Target, an HTH_XRE superfamily antitoxin and transcriptional regulator: MGKSINAKELIAKRYGKEGSKEREEFRENAFSYYFGEIIKNRRKELHMSQENLAQKVGKKRPYISRIENGEDIRLSNFSLLANALGLSIQLTAE

Starting binder, a 123-residue nanobody: EVQLVESGGGLVQPGRSLTLSCAASGFTVRDYEVGWYRQAPGKQRELVAAINSRIIVYADSVKGRFTISRDNAKNSIYLQMNSLRPEDTALYYCAKGSRGSFSLINSANVDYWGQGTQVTVSS

In silico complex, binder last:
């Protein structure tokens, strides 16, 4: 590799400039991915199975599995899952 | 060698504030998920807060009262604790994640723990 690529330029080329439709979709997908990892790790910390969490929030296990693998989640279900696991999540400016 | 050294604990009255500090060495705080856990007598360690480059996570029990931050230039992590309650009494541990930037909220993924600093909230 003979050169490095500026991160802002790489993101803009792949996901569009800040404020564009593509950039908003990128931001949403990145959030769902990180939320899924948070849910999985918190569930394991609480020693809960996917089935146990599903029952607690009125869903089926495949739903929990899809969320944990980073599939998109509705805002209402995000709040429900966070509350069921005792967590509050914020985006960082870093 | 990775080290995490906590300070700032103490005895305070309910409703008061404390700031905990964690001086990190042996790794760059900016590059890892880092956070705070606590352990009250007779209870398991529980997550208080964690931070990486993308998200901050708080336990619901401390939301709005505690703020995690980090100073990458000083390679340090902080926990500002406001409106302290007796149930916040615990040994507070600084923690560094083991792999990936998403997983410190599972204590099995903690690479290194500090030795802890005691916070006691009592009249």

The site has two parts. The binder's CDR2 and adjoining framework pair backbone to backbone with a target strand and its flanks, from G86 to T92, while CDR3 lies against a target helix bearing E37, I38, N41 and E45. Numbering is sequential along each chain rather than by antibody convention.

Every structure and binding effect here is computed, and none is measured. Each candidate is made from the best design so far, the reference, and compared with it.

## Candidate 1

Q: Is binding to the target worse or better with I55T/I105T?

A: Far worse, by prediction. In the reference, both isoleucines rest on target I38, and binder I105 also reaches target N41, R42 and L87. The candidate cannot be placed reliably. Smaller, polar threonines probably cover this greasy patch poorly, and the reference stands.

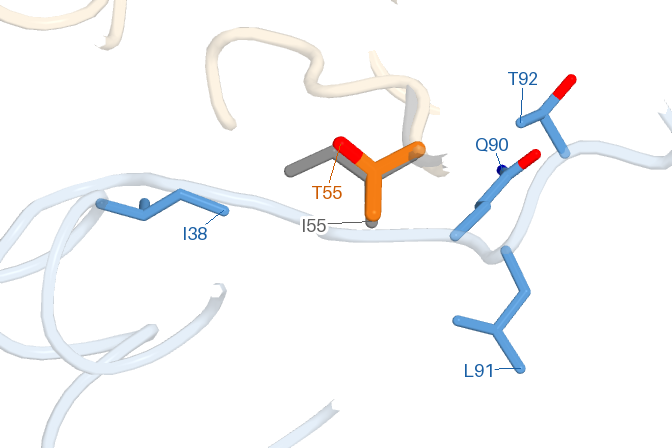
I55T is overlaid on the earlier pose near target I38 and L91, with the old side chain gray, the new orange and target residues blue. Here and below, any dashes link polar atoms that lie close in one sampled model; the description keeps to bonds found in a majority of the models.

## Candidate 2

Q: Is N52L/G100Y a weaker or stronger partner?

A: Stronger, the prediction suggests. Binder N52 only grazes target T92 and E94, whereas L52 packs against target Y34. Binder Y100 brushes the same ring, where glycine has no steady contact. Covering that aromatic surface plausibly helps, and both changes carry forward.

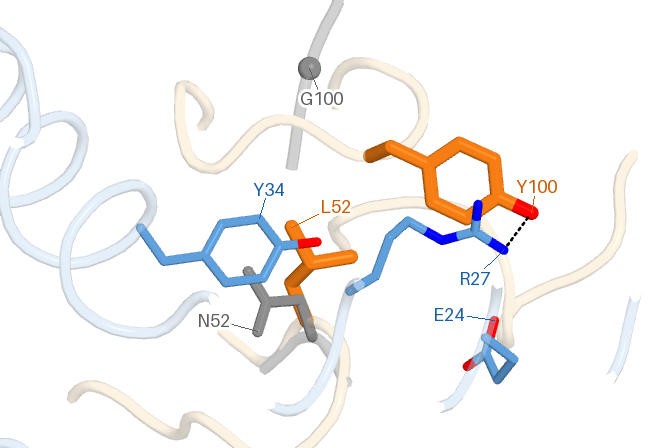
N52L/G100Y appears near target E24, R27 and Y34, with the old binder overlaid on the new pose.

## Candidate 3

Q: How would A59H/N106F change the interaction?

A: It would be expected to weaken it greatly. Binder A59 skims target G86 and L87, and binder N106 lies against target N41 and E45. Either new ring might crowd its neighbours, but without a dependable pose the cause stays open. We keep the reference.

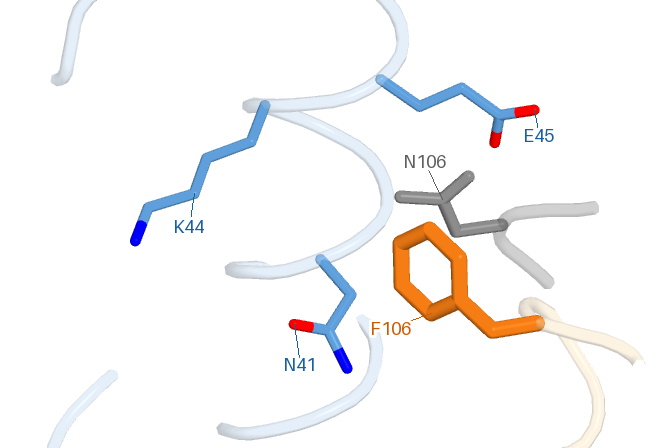
N106F is shown with target N41, K44 and E45.

## Candidate 4

Q: Is binding preserved, improved or reduced following L52F/I55T?

A: Sharply reduced, as modelled. In this reference, binder L52 meets target Y34, and binder I55 nestles among target F31, Y34 and F35. No reliable pose emerges, as in the earlier candidate with I55T. Threonine may suit this aromatic cluster badly, though it is not tested alone. Neither change stays.

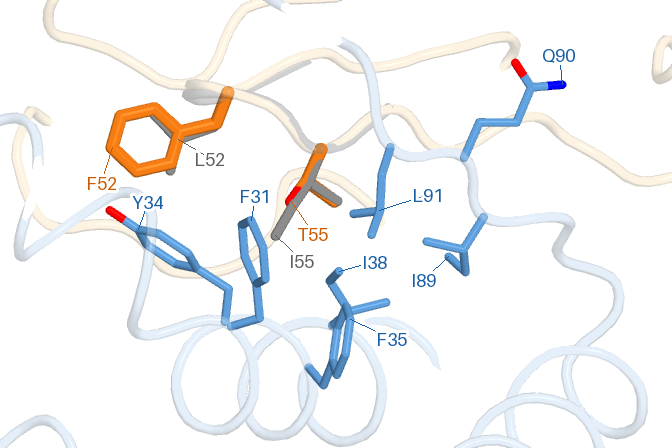
L52F/I55T is overlaid on the earlier pose beside target F31, Y34 and F35.

## Candidate 5

Q: If we swap in S53N/I105Y, does the binder hold on any differently?

A: Yes, its predicted hold is far weaker. Binder S53 has only glancing contacts, while I105 sits against target I38 and R42. Tyrosine may be too bulky there, although the candidate's placement is too uncertain to tell. The reference stands.

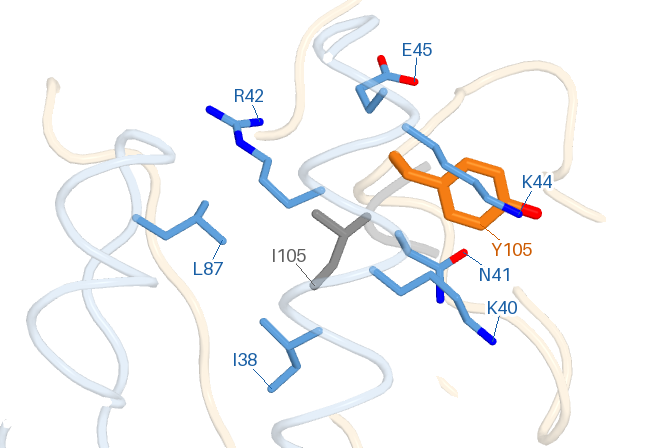
I105Y is overlaid on the earlier pose near target I38, R42 and L87.

## Candidate 6

Q: Is binding worse or better with S103G/I105F?

A: Worse, as computed. Binder position 103 grazes target N41 either way. Binder F105 keeps target I38 and trades R42 for L87, but binder S107 loses its hydrogen bonds to target E45, and binder R54 loses one to target T92. The ring may displace the loop. Both changes are dropped.

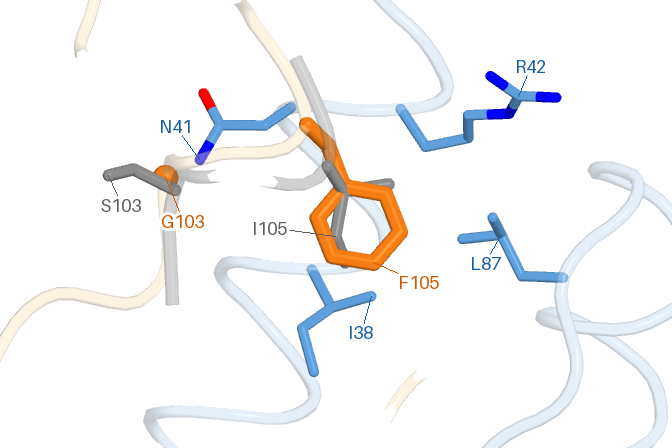
S103G/I105F is shown with target I38, N41, R42 and L87.

## Candidate 7

Q: Does R54G/I105L make a weaker or stronger partner?

A: Stronger, by prediction. Binder G54 gives up arginine's side-chain contacts with target F31, T92 and E94 but keeps the backbone bond to T92. Binder L105 holds target I38 and exchanges R42 for N41, while binder F102 gains packing against target E37. Leucine may fit the helix better, though the credit cannot be divided. This becomes the reference.

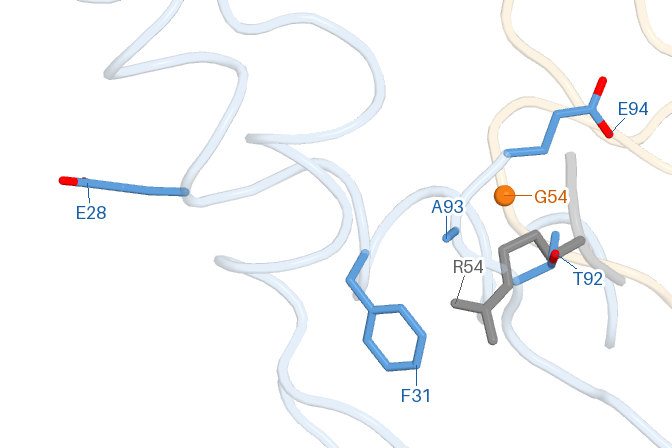
R54G is shown with target F31, T92 and E94.

## Candidate 8

Q: What would Y100V/S101V do to the interaction?

A: It would weaken it, the modelling says. Binder position 100 moves from target R14 to Y34, and position 101 still makes only light contact. The pose shifts, with binder F102 leaving target Y34 and E37 for F35, F78 and I89. These new hydrophobic contacts apparently fail to compensate, so the reference stays.

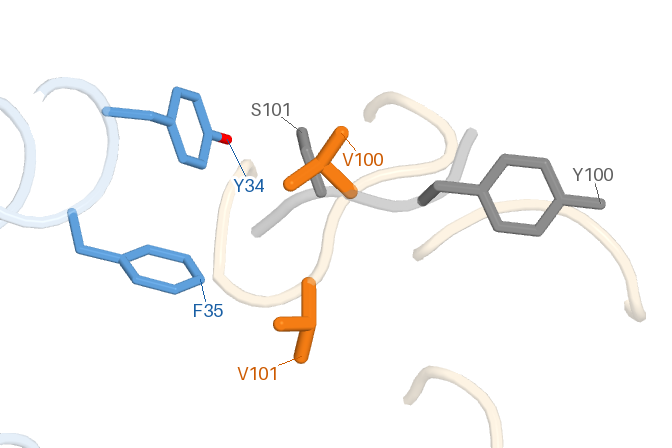
Y100V/S101V appears near target Y34 and F35, with the old binder overlaid on the new pose.

## Candidate 9

Q: Does L52I/S53T preserve, improve or reduce binding?

A: It greatly reduces predicted binding. Binder position 52 loses its now faint touch on target Y34, and position 53 trades packing on target R14 for a brush with Y34. Binder F102, L105 and N109 all lose contacts with target N41. Two adjacent beta-branched residues may alter how the binder sits. Neither is kept.

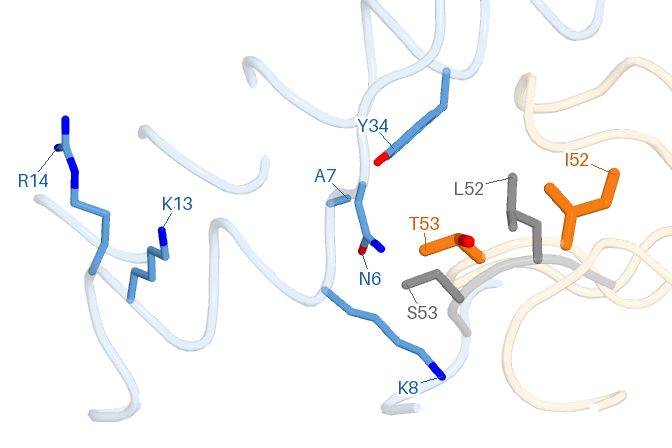
L52I/S53T is shown with target R14 and Y34.

## Candidate 10

Q: With E33G/S53K, does the binder grip any differently?

A: Yes, it is predicted to hold on better. Binder position 33 has no steady contact before or after. Position 53 moves from target R14 to Y34, where lysine's long aliphatic stem may suit the ring. The backbone hydrogen bond of binder F102 switches from target N41 to E37. Either change could be responsible, and both join the reference.

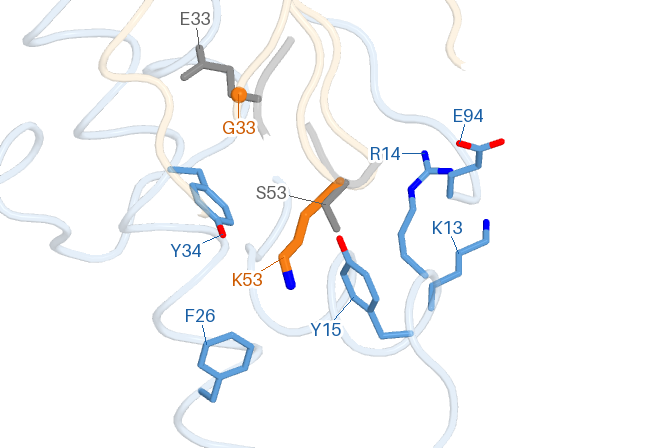
E33G/S53K is shown with target R14, Y15, Y34 and E94.

## Candidate 11

Q: Is binding worse or better after N106D/A108Y?

A: Much worse, as computed. Binder D106 still meets target N41 but brings a negative charge close to target E45, so repulsion is a likely cause. Binder Y108 loses alanine's slight touch on that glutamate. The reference stands.

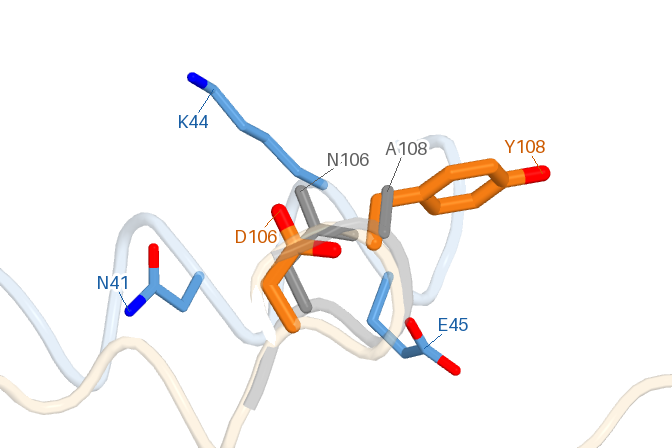
N106D/A108Y is shown with target N41, K44 and E45.

## Candidate 12

Q: Is I56W/S101K a weaker or stronger partner?

A: Far weaker, the prediction suggests. Binder W56 keeps the backbone bond to target Q90, replaces packing on T92 with a hydrogen bond and reaches E94. However, binder K101 lacks serine's hydrogen bond to target E37, and binder L52, V57 and F102 lose contacts along the helix. Those losses probably outweigh the gains. Both changes are dropped.

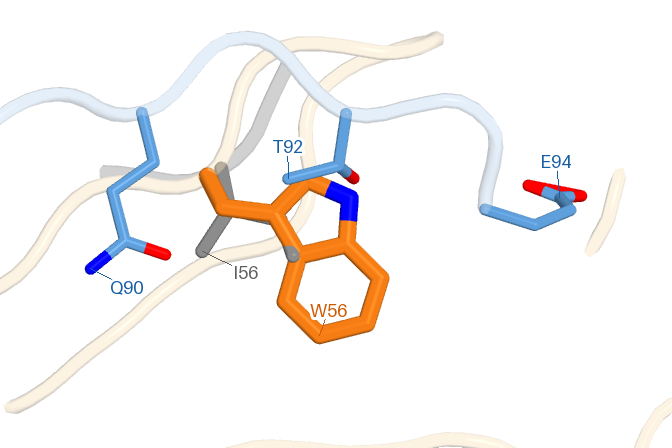
I56W is shown with target Q90, T92 and E94.

## Candidate 13

Q: How would G54K/Y58S affect the interaction?

A: It likely wouldn't change predicted binding. The two positions keep their backbone bonds to target T92 and S88, respectively, which may explain their tolerance. Binder K54 gains packing on target E94, while binder K53 loses it on target Y34. The reference stays.

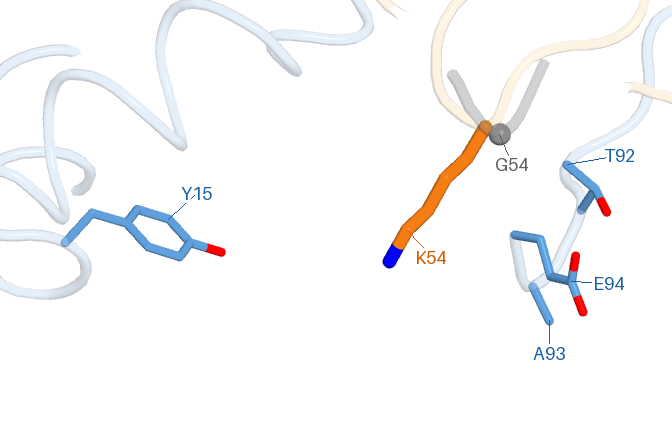
G54K is shown with target Y15, T92 and E94.

## Candidate 14

Q: Is binding preserved, improved or reduced following S101R/N106Y?

A: Preserved, as modelled. Binder R101 replaces serine's hydrogen bond to target E37 with a salt bridge and also bonds to target Y33. Binder Y106 extends its packing from target N41 to K44 and E45. The added contacts bring no clear benefit, perhaps because exposed polar groups already interact well with water. Neither change is adopted.

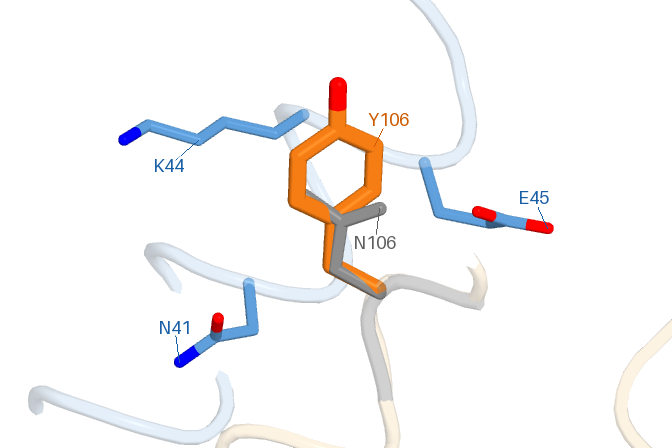
N106Y is shown with target N41, K44 and E45.

## Candidate 15

Q: If we swap in F102Y/N109F, does the binder hold on any differently?

A: Yes, it loses much of its predicted hold. Binder Y102 still packs against target Y34 and I38 but lacks the backbone bond to E37. Binder F109 cannot make asparagine's hydrogen bond to target N41, and CDR2 packing rearranges. The missing polar bonds may be the cost. We keep the reference.

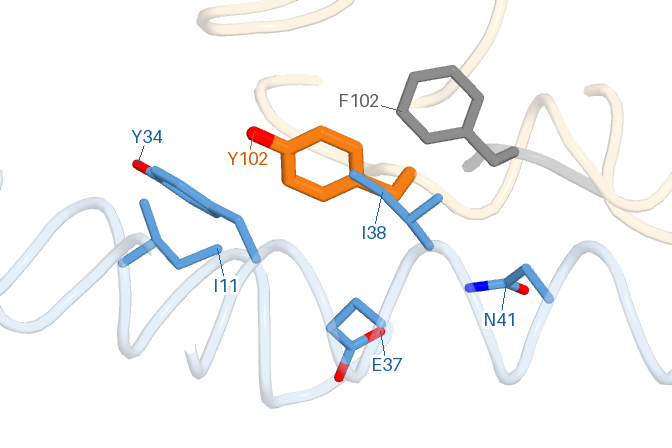
F102Y is shown with target Y34, E37, I38 and N41.

## Candidate 16

Q: Is binding worse or better with K53H/N106K?

A: Far worse, by prediction. Binder H53 merely grazes target Y34, where lysine packs. Binder position 106 leaves target N41 for K44 and E45, and binder L105 also loses target N41. Loosening both spots plausibly explains the drop, and the reference stands.

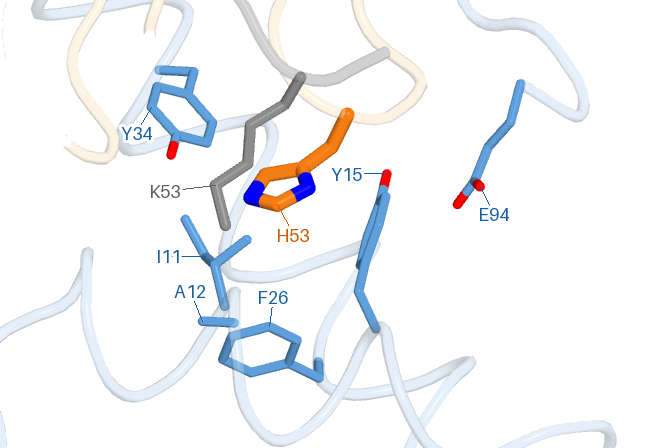
K53H is shown with target Y15, Y34 and E94.

## The resulting design

Candidate 10 is the overall best. It carries E33G/N52L/S53K/R54G/G100Y/I105L and is predicted to bind far better than the start, with a confidently modelled interface.

Its sequence: EVQLVESGGGLVQPGRSLTLSCAASGFTVRDYGVGWYRQAPGKQRELVAAILKGIIVYADSVKGRFTISRDNAKNSIYLQMNSLRPEDTALYYCAKGSRYSFSLLNSANVDYWGQGTQVTVSS

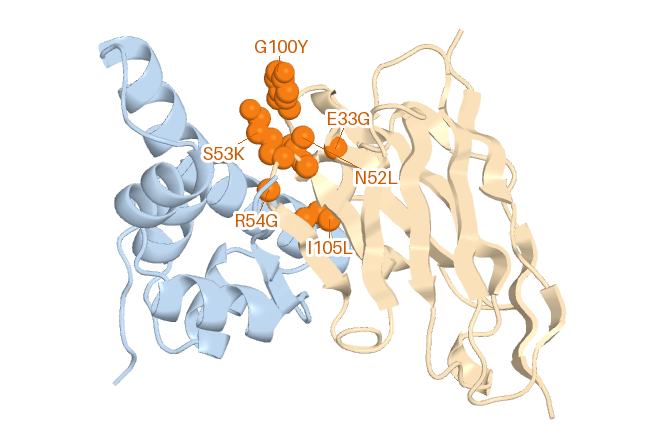
The whole complex shows the target in pale blue and the binder in pale orange, with side chains changed from the start as orange spheres.

What does this target want? Every change comes paired with another, so preferences at single positions are inferences.

Along the strand, the predictions favor backbone pairing of binder positions 54, 56, 58 and 60 with target T92, Q90, S88 and G86. Side chains can vary at binder 54 and 58, while 56 fares better as isoleucine than as tryptophan.

Beside it, they favor hydrophobic cover of the right shape: binder L52, K53, I55 and F102 around target Y34, and binder V57, F102 and L105 on target I38. On the helix's polar face, they favor hydrogen bonds from binder S101, N109 and S107 to target E37, N41 and E45, respectively, with binder N106 resting on target N41.

They disfavor threonine at binder 55 or 105, rings at 105, beta-branching at both 52 and 53, a negative charge near target E45, and changes that pull CDR3 away from target N41.